An aspartate on a target helix stands out at this site on ribosome-binding factor A from Akkermansiaceae: three side chains of the starting binder converge on it. The binder is a 64-residue, three-helix minibinder. Every structure and change in binding described here is computed, with nothing measured at the bench.

Target sequence: MSARRLDKVNELMRREISSVIQKEFDWHGTIISVLEVSITEDLKEGKVWIGIVGAMPPAQVIEKLNKNRGLIQSIVSKRVVLRCTPRLNFLYDDSARRGVDLVNLIDDIDKNLPKAPPAPEGEEDIFR

Starting binder: DKLSYSQMVFALMEVFLRHLNNLERFKLVVEHLLERADFEDPREQDRVEEMIEDFIKFIERRQQ

Computed backbone of the complex, before any changes:
Amino acid sequence: MSARRLDKVNELMRREISSVIQKEFDWHGTIISVLEVSITEDLKEGKVWIGIVGAMPPAQVIEKLNKNRGLIQSIVSKRVVLRCTPRLNFLYDDSARRGVDLVNLIDDIDKNLPKAPPAPEGEEDIFR
Amino acid sequence: DKLSYSQMVFALMEVFLRHLNNLERFKLVVEHLLERADFEDPREQDRVEEMIEDFIKFIERRQQ
């Protein structure tokens, strides 16, 4: 398969895997993003890189995704029709955060911006 | 400091969690955060924009 065709497959798979993860599971105060999908040229295997921020430990999220690999692959294969259904391996890589202290960067941005009045809103519990 | 695609996605998720109840603050922080973007792939730009729109919609529904 050509590199351009494989890039299209990777992007289509990323969109559909993201949709399935969001619709079929509850992530309890945790935000999950599909960062990148890399399918092999023979279409037999795929790496799915996952971004995770929130209450659930990353290891728990990845374990849940890999335990449910069969369900995810089944739903995705109906939406993205390929010669083979790739075996998906869900991976977490926090090296992006280790290379830059994102918490301090965000704190510095917040500290240096004018304080807008907060929306009258109330606390999170009011809107649960 | 410049942020790669992956770093930007993590930063956006963190900013979202911090500002779930304040749409105007979320937008303001994101605007300044995006000034640090270093995206070479136009698809990465599209993914980030889509993610921001999804977060905005979530915060808007929460304020109602």

That aspartate is Asp110, met by binder Arg18, His19 and Arg25. Binder helix 1 lies across target strand residues Ile31, Leu35 and Val53, helix 2 covers target Leu105, Ile109 and Leu113, and helix 3 reaches target Glu11 and Glu36. Each round edits the working design, the best so far.

## Round 1: A11Q and Q63N

A11Q with Q63N gives a binder predicted to be far worse. No reliable pose emerges. Binder Ala11 grazes target Leu102 and Ile106, while binder Gln63 has no steady partner. Glutamine may be too large or polar at position 11, though the edits are not separated.

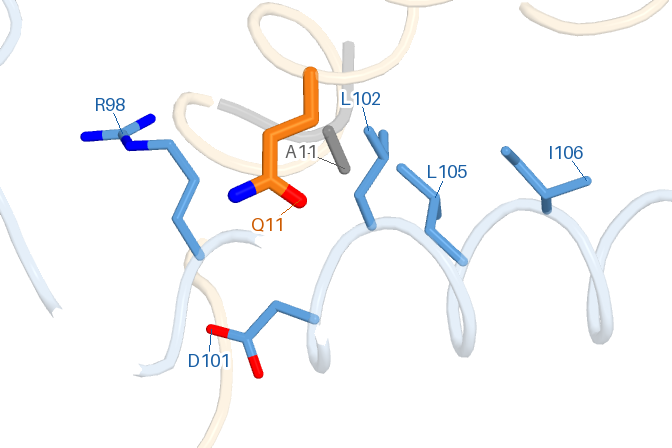
A11Q, with the old side chain gray, the new one orange, and target residues including Leu102 and Ile106 blue. Throughout, dashed lines are the polar contacts of just the one model drawn; the text counts only contacts that most of the models share.

## Round 2: L17F and R47W

The expected effect of L17F and R47W on affinity is strongly detrimental. Binder Leu17 rests on target Ile31 and Val53, and binder Arg47 forms salt bridges with target Glu11 and Glu36. The variant cannot be placed with confidence; crowding at the strands or loss of the charge pairs could be responsible.

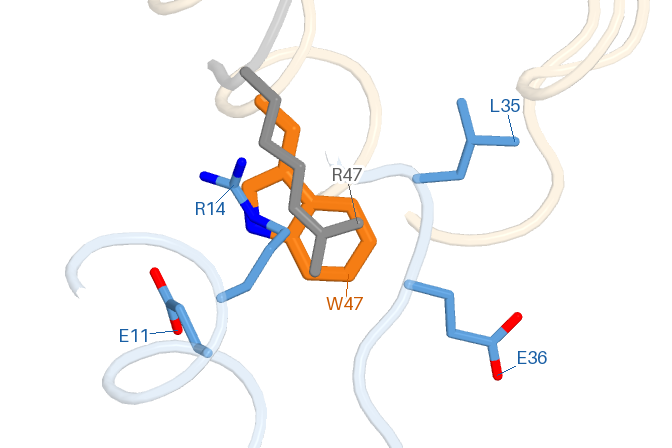
R47W beside target Glu11, Arg14, Leu35 and Glu36.

## Round 3: H19Y and Q63N

Grafting H19Y and Q63N onto the working design leaves its predicted grip about the same. In the binder loop, tyrosine keeps histidine's hydrogen bond to target Asp110. Position 63 still has no steady contact, and its tolerance here points to A11Q as the likely trouble in round 1. Neither edit is kept.

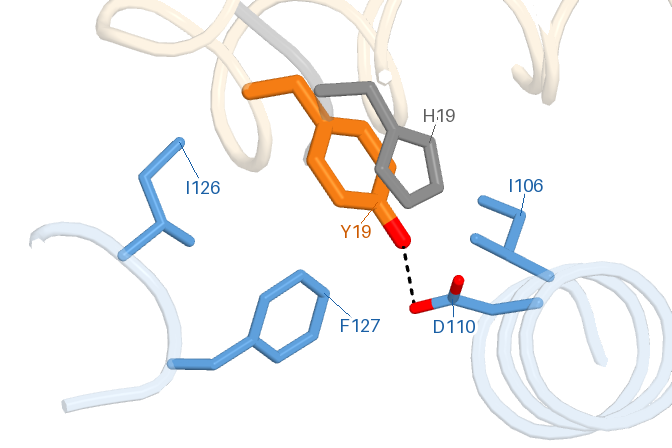
H19Y near target Ile106 and Asp110.

## Round 4: N22D and R36L

N22D with R36L is predicted to make a much poorer binder. Binder Asn22 only brushes target Pro117, whereas binder Arg36 lies against target Leu105 and Ile109. With no dependable pose for the variant, the contacts do not explain the loss.

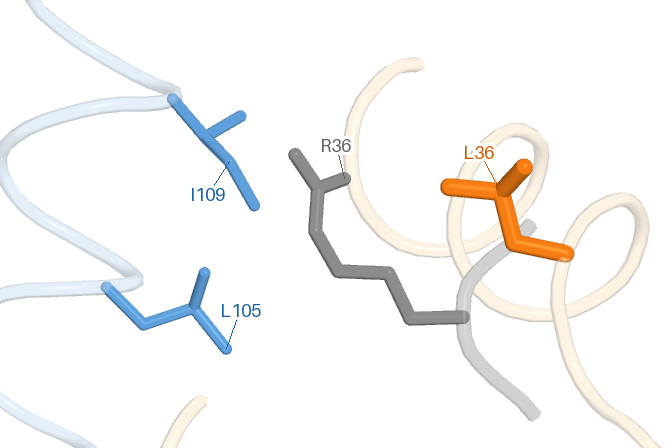
R36L, laid onto the earlier pose, beside target Leu105 and Ile109.

## Round 5: F16N and R36W

The computed effect of F16N and R36W on affinity is detrimental. Binder Asn16 still meets target Ile31, and binder Trp36 keeps target Leu105 but loses Ile109. Farther away, binder Tyr5 loses both its packing and its backbone hydrogen bond with target Leu35, suggesting that helix 1 sits less well.

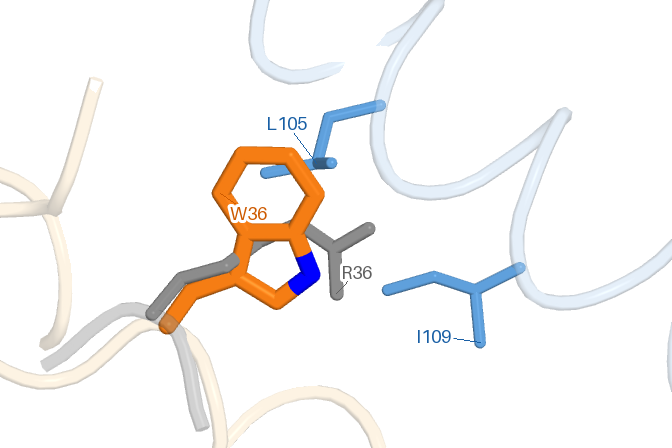
R36W against target Leu105 and Ile109.

## Round 6: H19R and R62E

Adding H19R and R62E greatly loosens the modelled grip. Binder His19 hydrogen-bonds to target Asp110, and binder Arg62 just reaches target Glu124. Arginine may fit the loop poorly, or the new glutamate may repel Glu124, but there is no trustworthy pose to decide between them.

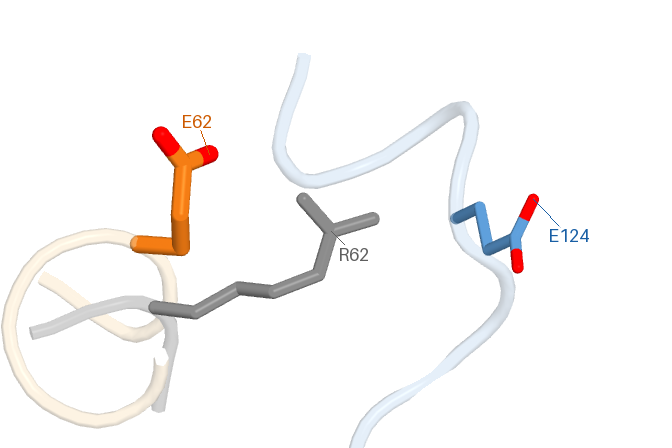
R62E, laid onto the earlier pose, near target Glu124.

## Round 7: R25V and L28V

R25V with L28V yields a far weaker predicted binder. Binder Arg25 forms a salt bridge with target Asp110 and hydrogen-bonds to the backbone of Asp110 and Pro114; both edited residues lean on target Leu113. No clear pose results. Valine cannot supply those polar bonds, and its short, branched side chain may also destabilize helix 2.

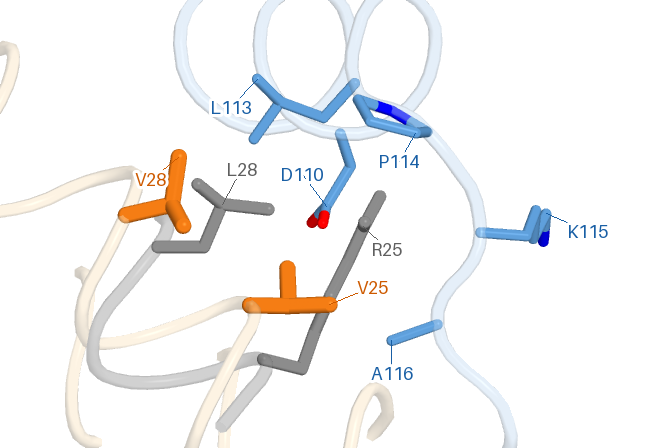
R25V and L28V, laid onto the earlier pose, by target Asp110, Leu113 and Pro114.

## Round 8: R18Y and M51S

For R18Y and M51S, the predicted effect on affinity is severely detrimental. Binder Arg18 pairs with target Asp107 and Asp110, while binder Met51 skims target Ser33. The new pose is uncertain. Losing the positive charge is a plausible cause, although serine could also weaken the binder's fold.

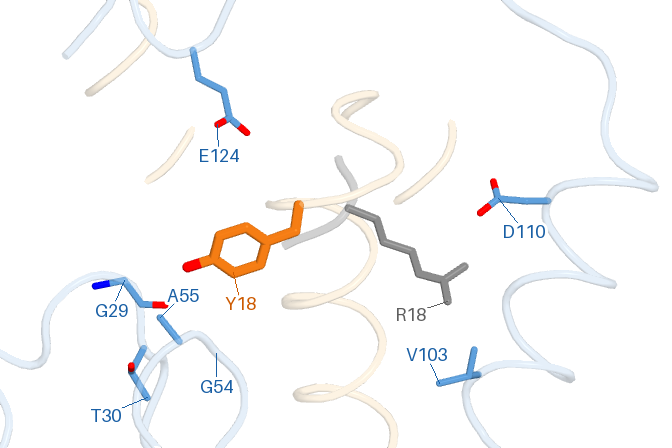
R18Y, laid onto the earlier pose, with target residues including Val103 and Asp110.

## Round 9: R18K and R62K

Introducing R18K and R62K leaves the computed grip essentially unchanged. Binder Lys18 gives up arginine's packing against target Ile106 but retains the salt bridges to Asp107 and Asp110, suggesting that charge matters most here. Binder Lys62 makes no steady contact. The starting binder remains the working design.

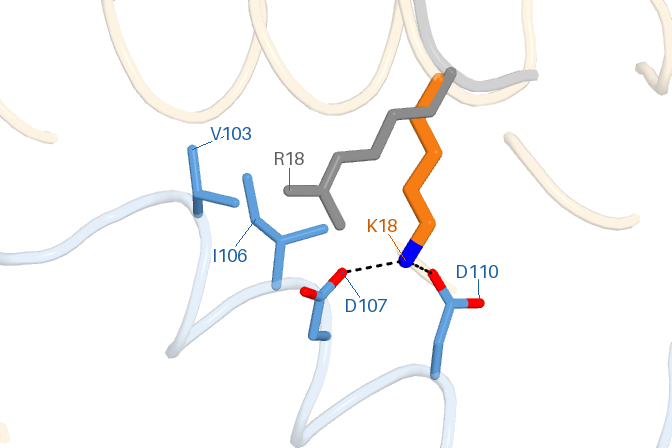
R18K facing target Ile106, Asp107 and Asp110.

## Round 10: M13A and R18K

M13A with R18K is predicted to make a better binder. Binder Met13 spreads over target Ile31, Ser33, Gly51 and Val53; alanine keeps only Ile31 and Val53. Binder Lys18 again pairs with both aspartates. Since R18K looks neutral in round 9, M13A is the likelier contributor, perhaps because a small side chain lets helix 1 settle against the strands. Both edits are carried forward.

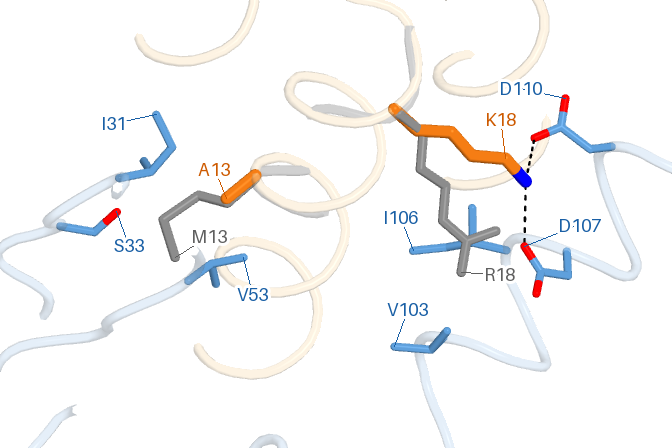
M13A and R18K with target Ile31, Val53, Asp107 and Asp110.

## Round 11: L17Y and F55V

The modelled effect of L17Y and F55V on affinity is strongly detrimental. Binder position 17 moves from target Ile31 and Val53 to Gly54, gaining a backbone hydrogen bond, and binder position 55 trades Ile31 for Val53. Binder Ala13 also loses Ile31. Uncovering that hydrophobic side chain probably costs more than the new bond returns.

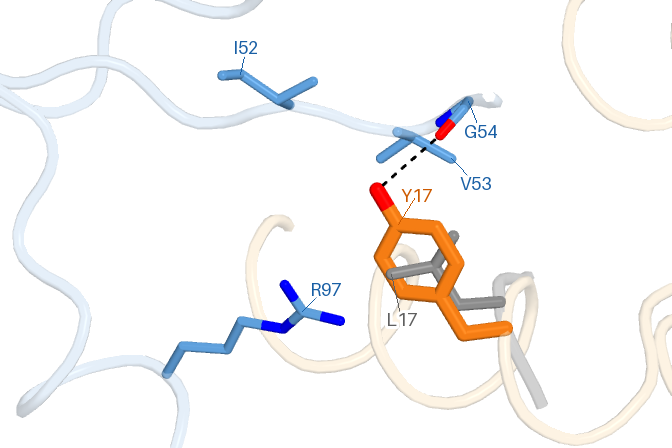
L17Y, with the old binder laid onto the new pose, near target Val53 and Gly54.

## Round 12: L17V and H32Y

Grafting L17V and H32Y onto the working design loosens its predicted grip. The shorter binder Val17 holds target Ile31 but no longer reaches Val53, while binder Tyr32 preserves histidine's contact with target Leu113. Lost reach at position 17 is a reasonable but unisolated explanation.

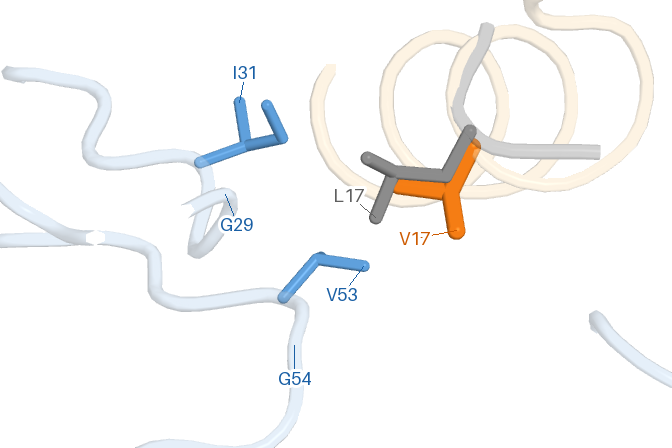
L17V beside target Ile31 and Val53.

## Round 13: F10N and F16Y

F10N with F16Y gives a binder expected to be better. Binder Asn10 retains target Val53 and Ala96 while shedding phenylalanine's contacts with Arg97 and Leu102, and binder Tyr16 stays on target Ile31. Elsewhere, binder Tyr5 regains a backbone hydrogen bond to target Leu35, and binder Glu50 pairs with target Arg14. The gain may reflect better overall seating, and neither edit can claim it alone. Both join the working design.

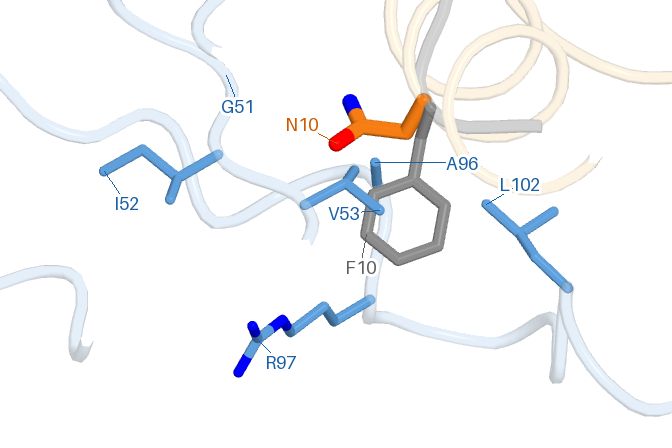
F10N among target Val53, Ala96, Arg97 and Leu102.

## Round 14: L17Y and K18R

The expected effect of L17Y and K18R on affinity is detrimental. Binder Tyr17 adds target Gly54 to leucine's contacts, and binder Arg18 keeps its salt bridges while adding target Ile106 and the Val103 backbone. However, binder Ser6 and Gln7 lose hydrogen bonds to target Ser95 and Arg98. Since arginine and lysine look interchangeable in round 9, the bulky tyrosine may be displacing helix 1.

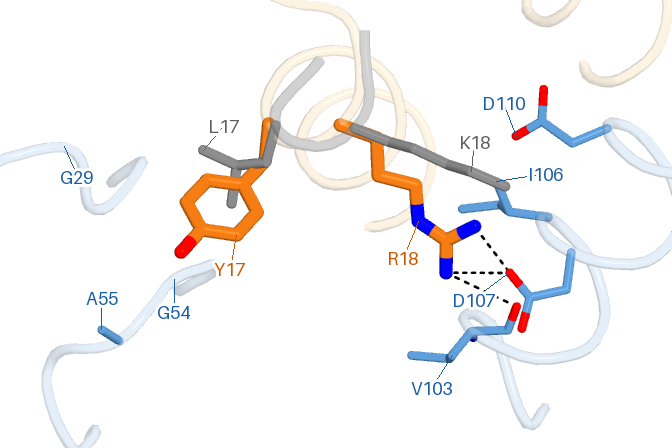
L17Y and K18R with target Gly54, Val103, Asp107 and Asp110.

## Round 15: H19Y and F58Q

Adding H19Y and F58Q leaves the modelled grip much as it is. Binder Tyr19 again preserves the hydrogen bond to target Asp110, now packing against it too. Binder position 58 loses a faint contact with target Gln22 that seems dispensable. Neither edit is adopted.

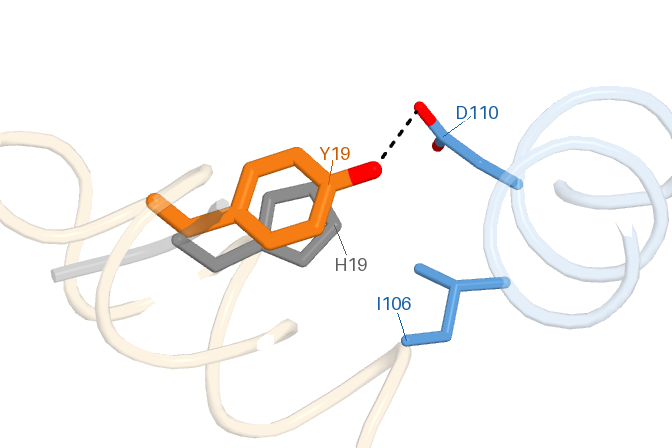
H19Y beside target Ile106 and Asp110.

## Round 16: S6A and R36L

S6A with R36L is predicted to be a neutral change. Binder Ala6 loses serine's hydrogen bond to target Ser95 and only grazes Leu35, while binder Leu36 keeps target Leu105 without Ile109. Those lost contacts appear expendable, which casts suspicion on N22D in round 4, though the background differs. The working design stays as it is.

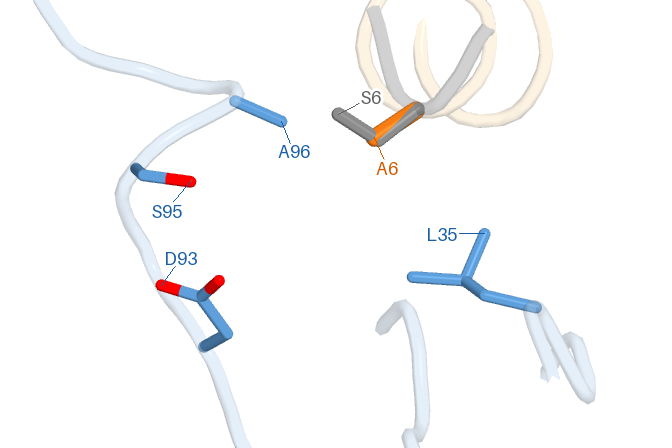
S6A near target Leu35, Ser95 and Ala96.

## Round 17: E14I and K27D

No real effect on affinity is expected from E14I and K27D. Binder position 14 exchanges target Val53 for Leu102 and keeps Ile106, so one packing arrangement seems to substitute for another. Binder position 27 has no steady target contact with either charge. The edits are set aside.

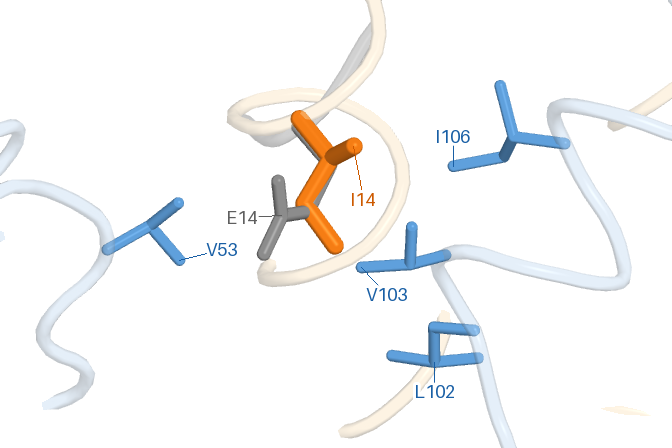
E14I among target Val53, Leu102 and Ile106.

## Round 18: D1I and R43L

Introducing D1I and R43L sharply loosens the predicted grip. Binder Ile1 finds target Leu105 where aspartate has no steady partner, but binder Leu43 loses arginine's contact with target Glu11. Binder Leu3 also leaves Leu105, and binder Tyr5 lets go of target Leu35. The new isoleucine may rearrange the binder's N-terminus, or the lost positive charge may matter.

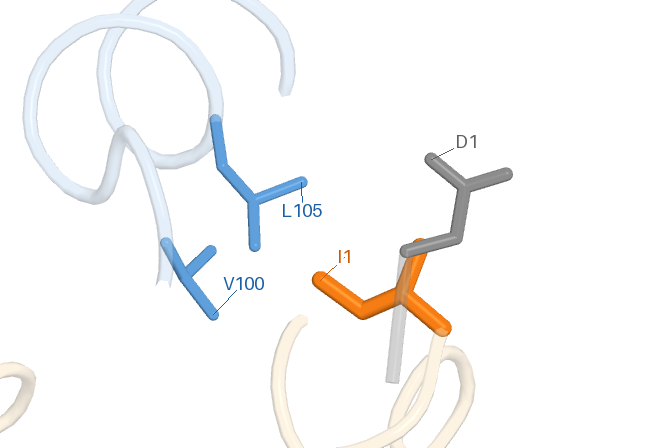
D1I near target Val100 and Leu105.

## The resulting design

The best design is the one from round 13, carrying F10N, M13A, F16Y and R18K. It is predicted to bind far better than the start, with a confidently modelled interface.

Final binder: DKLSYSQMVNALAEVYLKHLNNLERFKLVVEHLLERADFEDPREQDRVEEMIEDFIKFIERRQQ

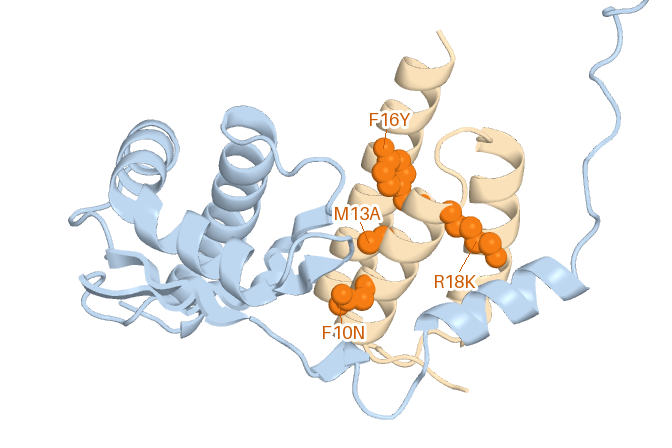
The final complex, with the target pale blue, the binder pale orange, and the side chains changed by F10N, M13A, F16Y and R18K as orange spheres.

## What this target wants

The predictions favor modest side chains where helix 1 crosses the target strands. Binder Ala13 and Leu17 cover target Ile31 and Val53, supported by aromatic residues at binder positions 16 and 55, and Asn10 does well in company with Tyr16. Every variant replacing Leu17 fares worse, though each carries a second edit. Position 11 is probably best kept small, and binder Tyr5 against target Leu35.

Around target Asp107 and Asp110, the models favor a positive charge at binder position 18, histidine or tyrosine at 19, and Arg25, with binder Leu28 on target Leu113. On helix 3, they support keeping binder Arg43 and Arg47 toward the target's Glu11 and Glu36 patch. Binder positions 6, 14, 27, 58 and 63 accept the substitutions tried, and 36 can accept leucine. The changes to avoid, by these predictions, are those that uncover target Ile31, resize binder Leu17 or strip positive charge from residues facing the target's acidic patches.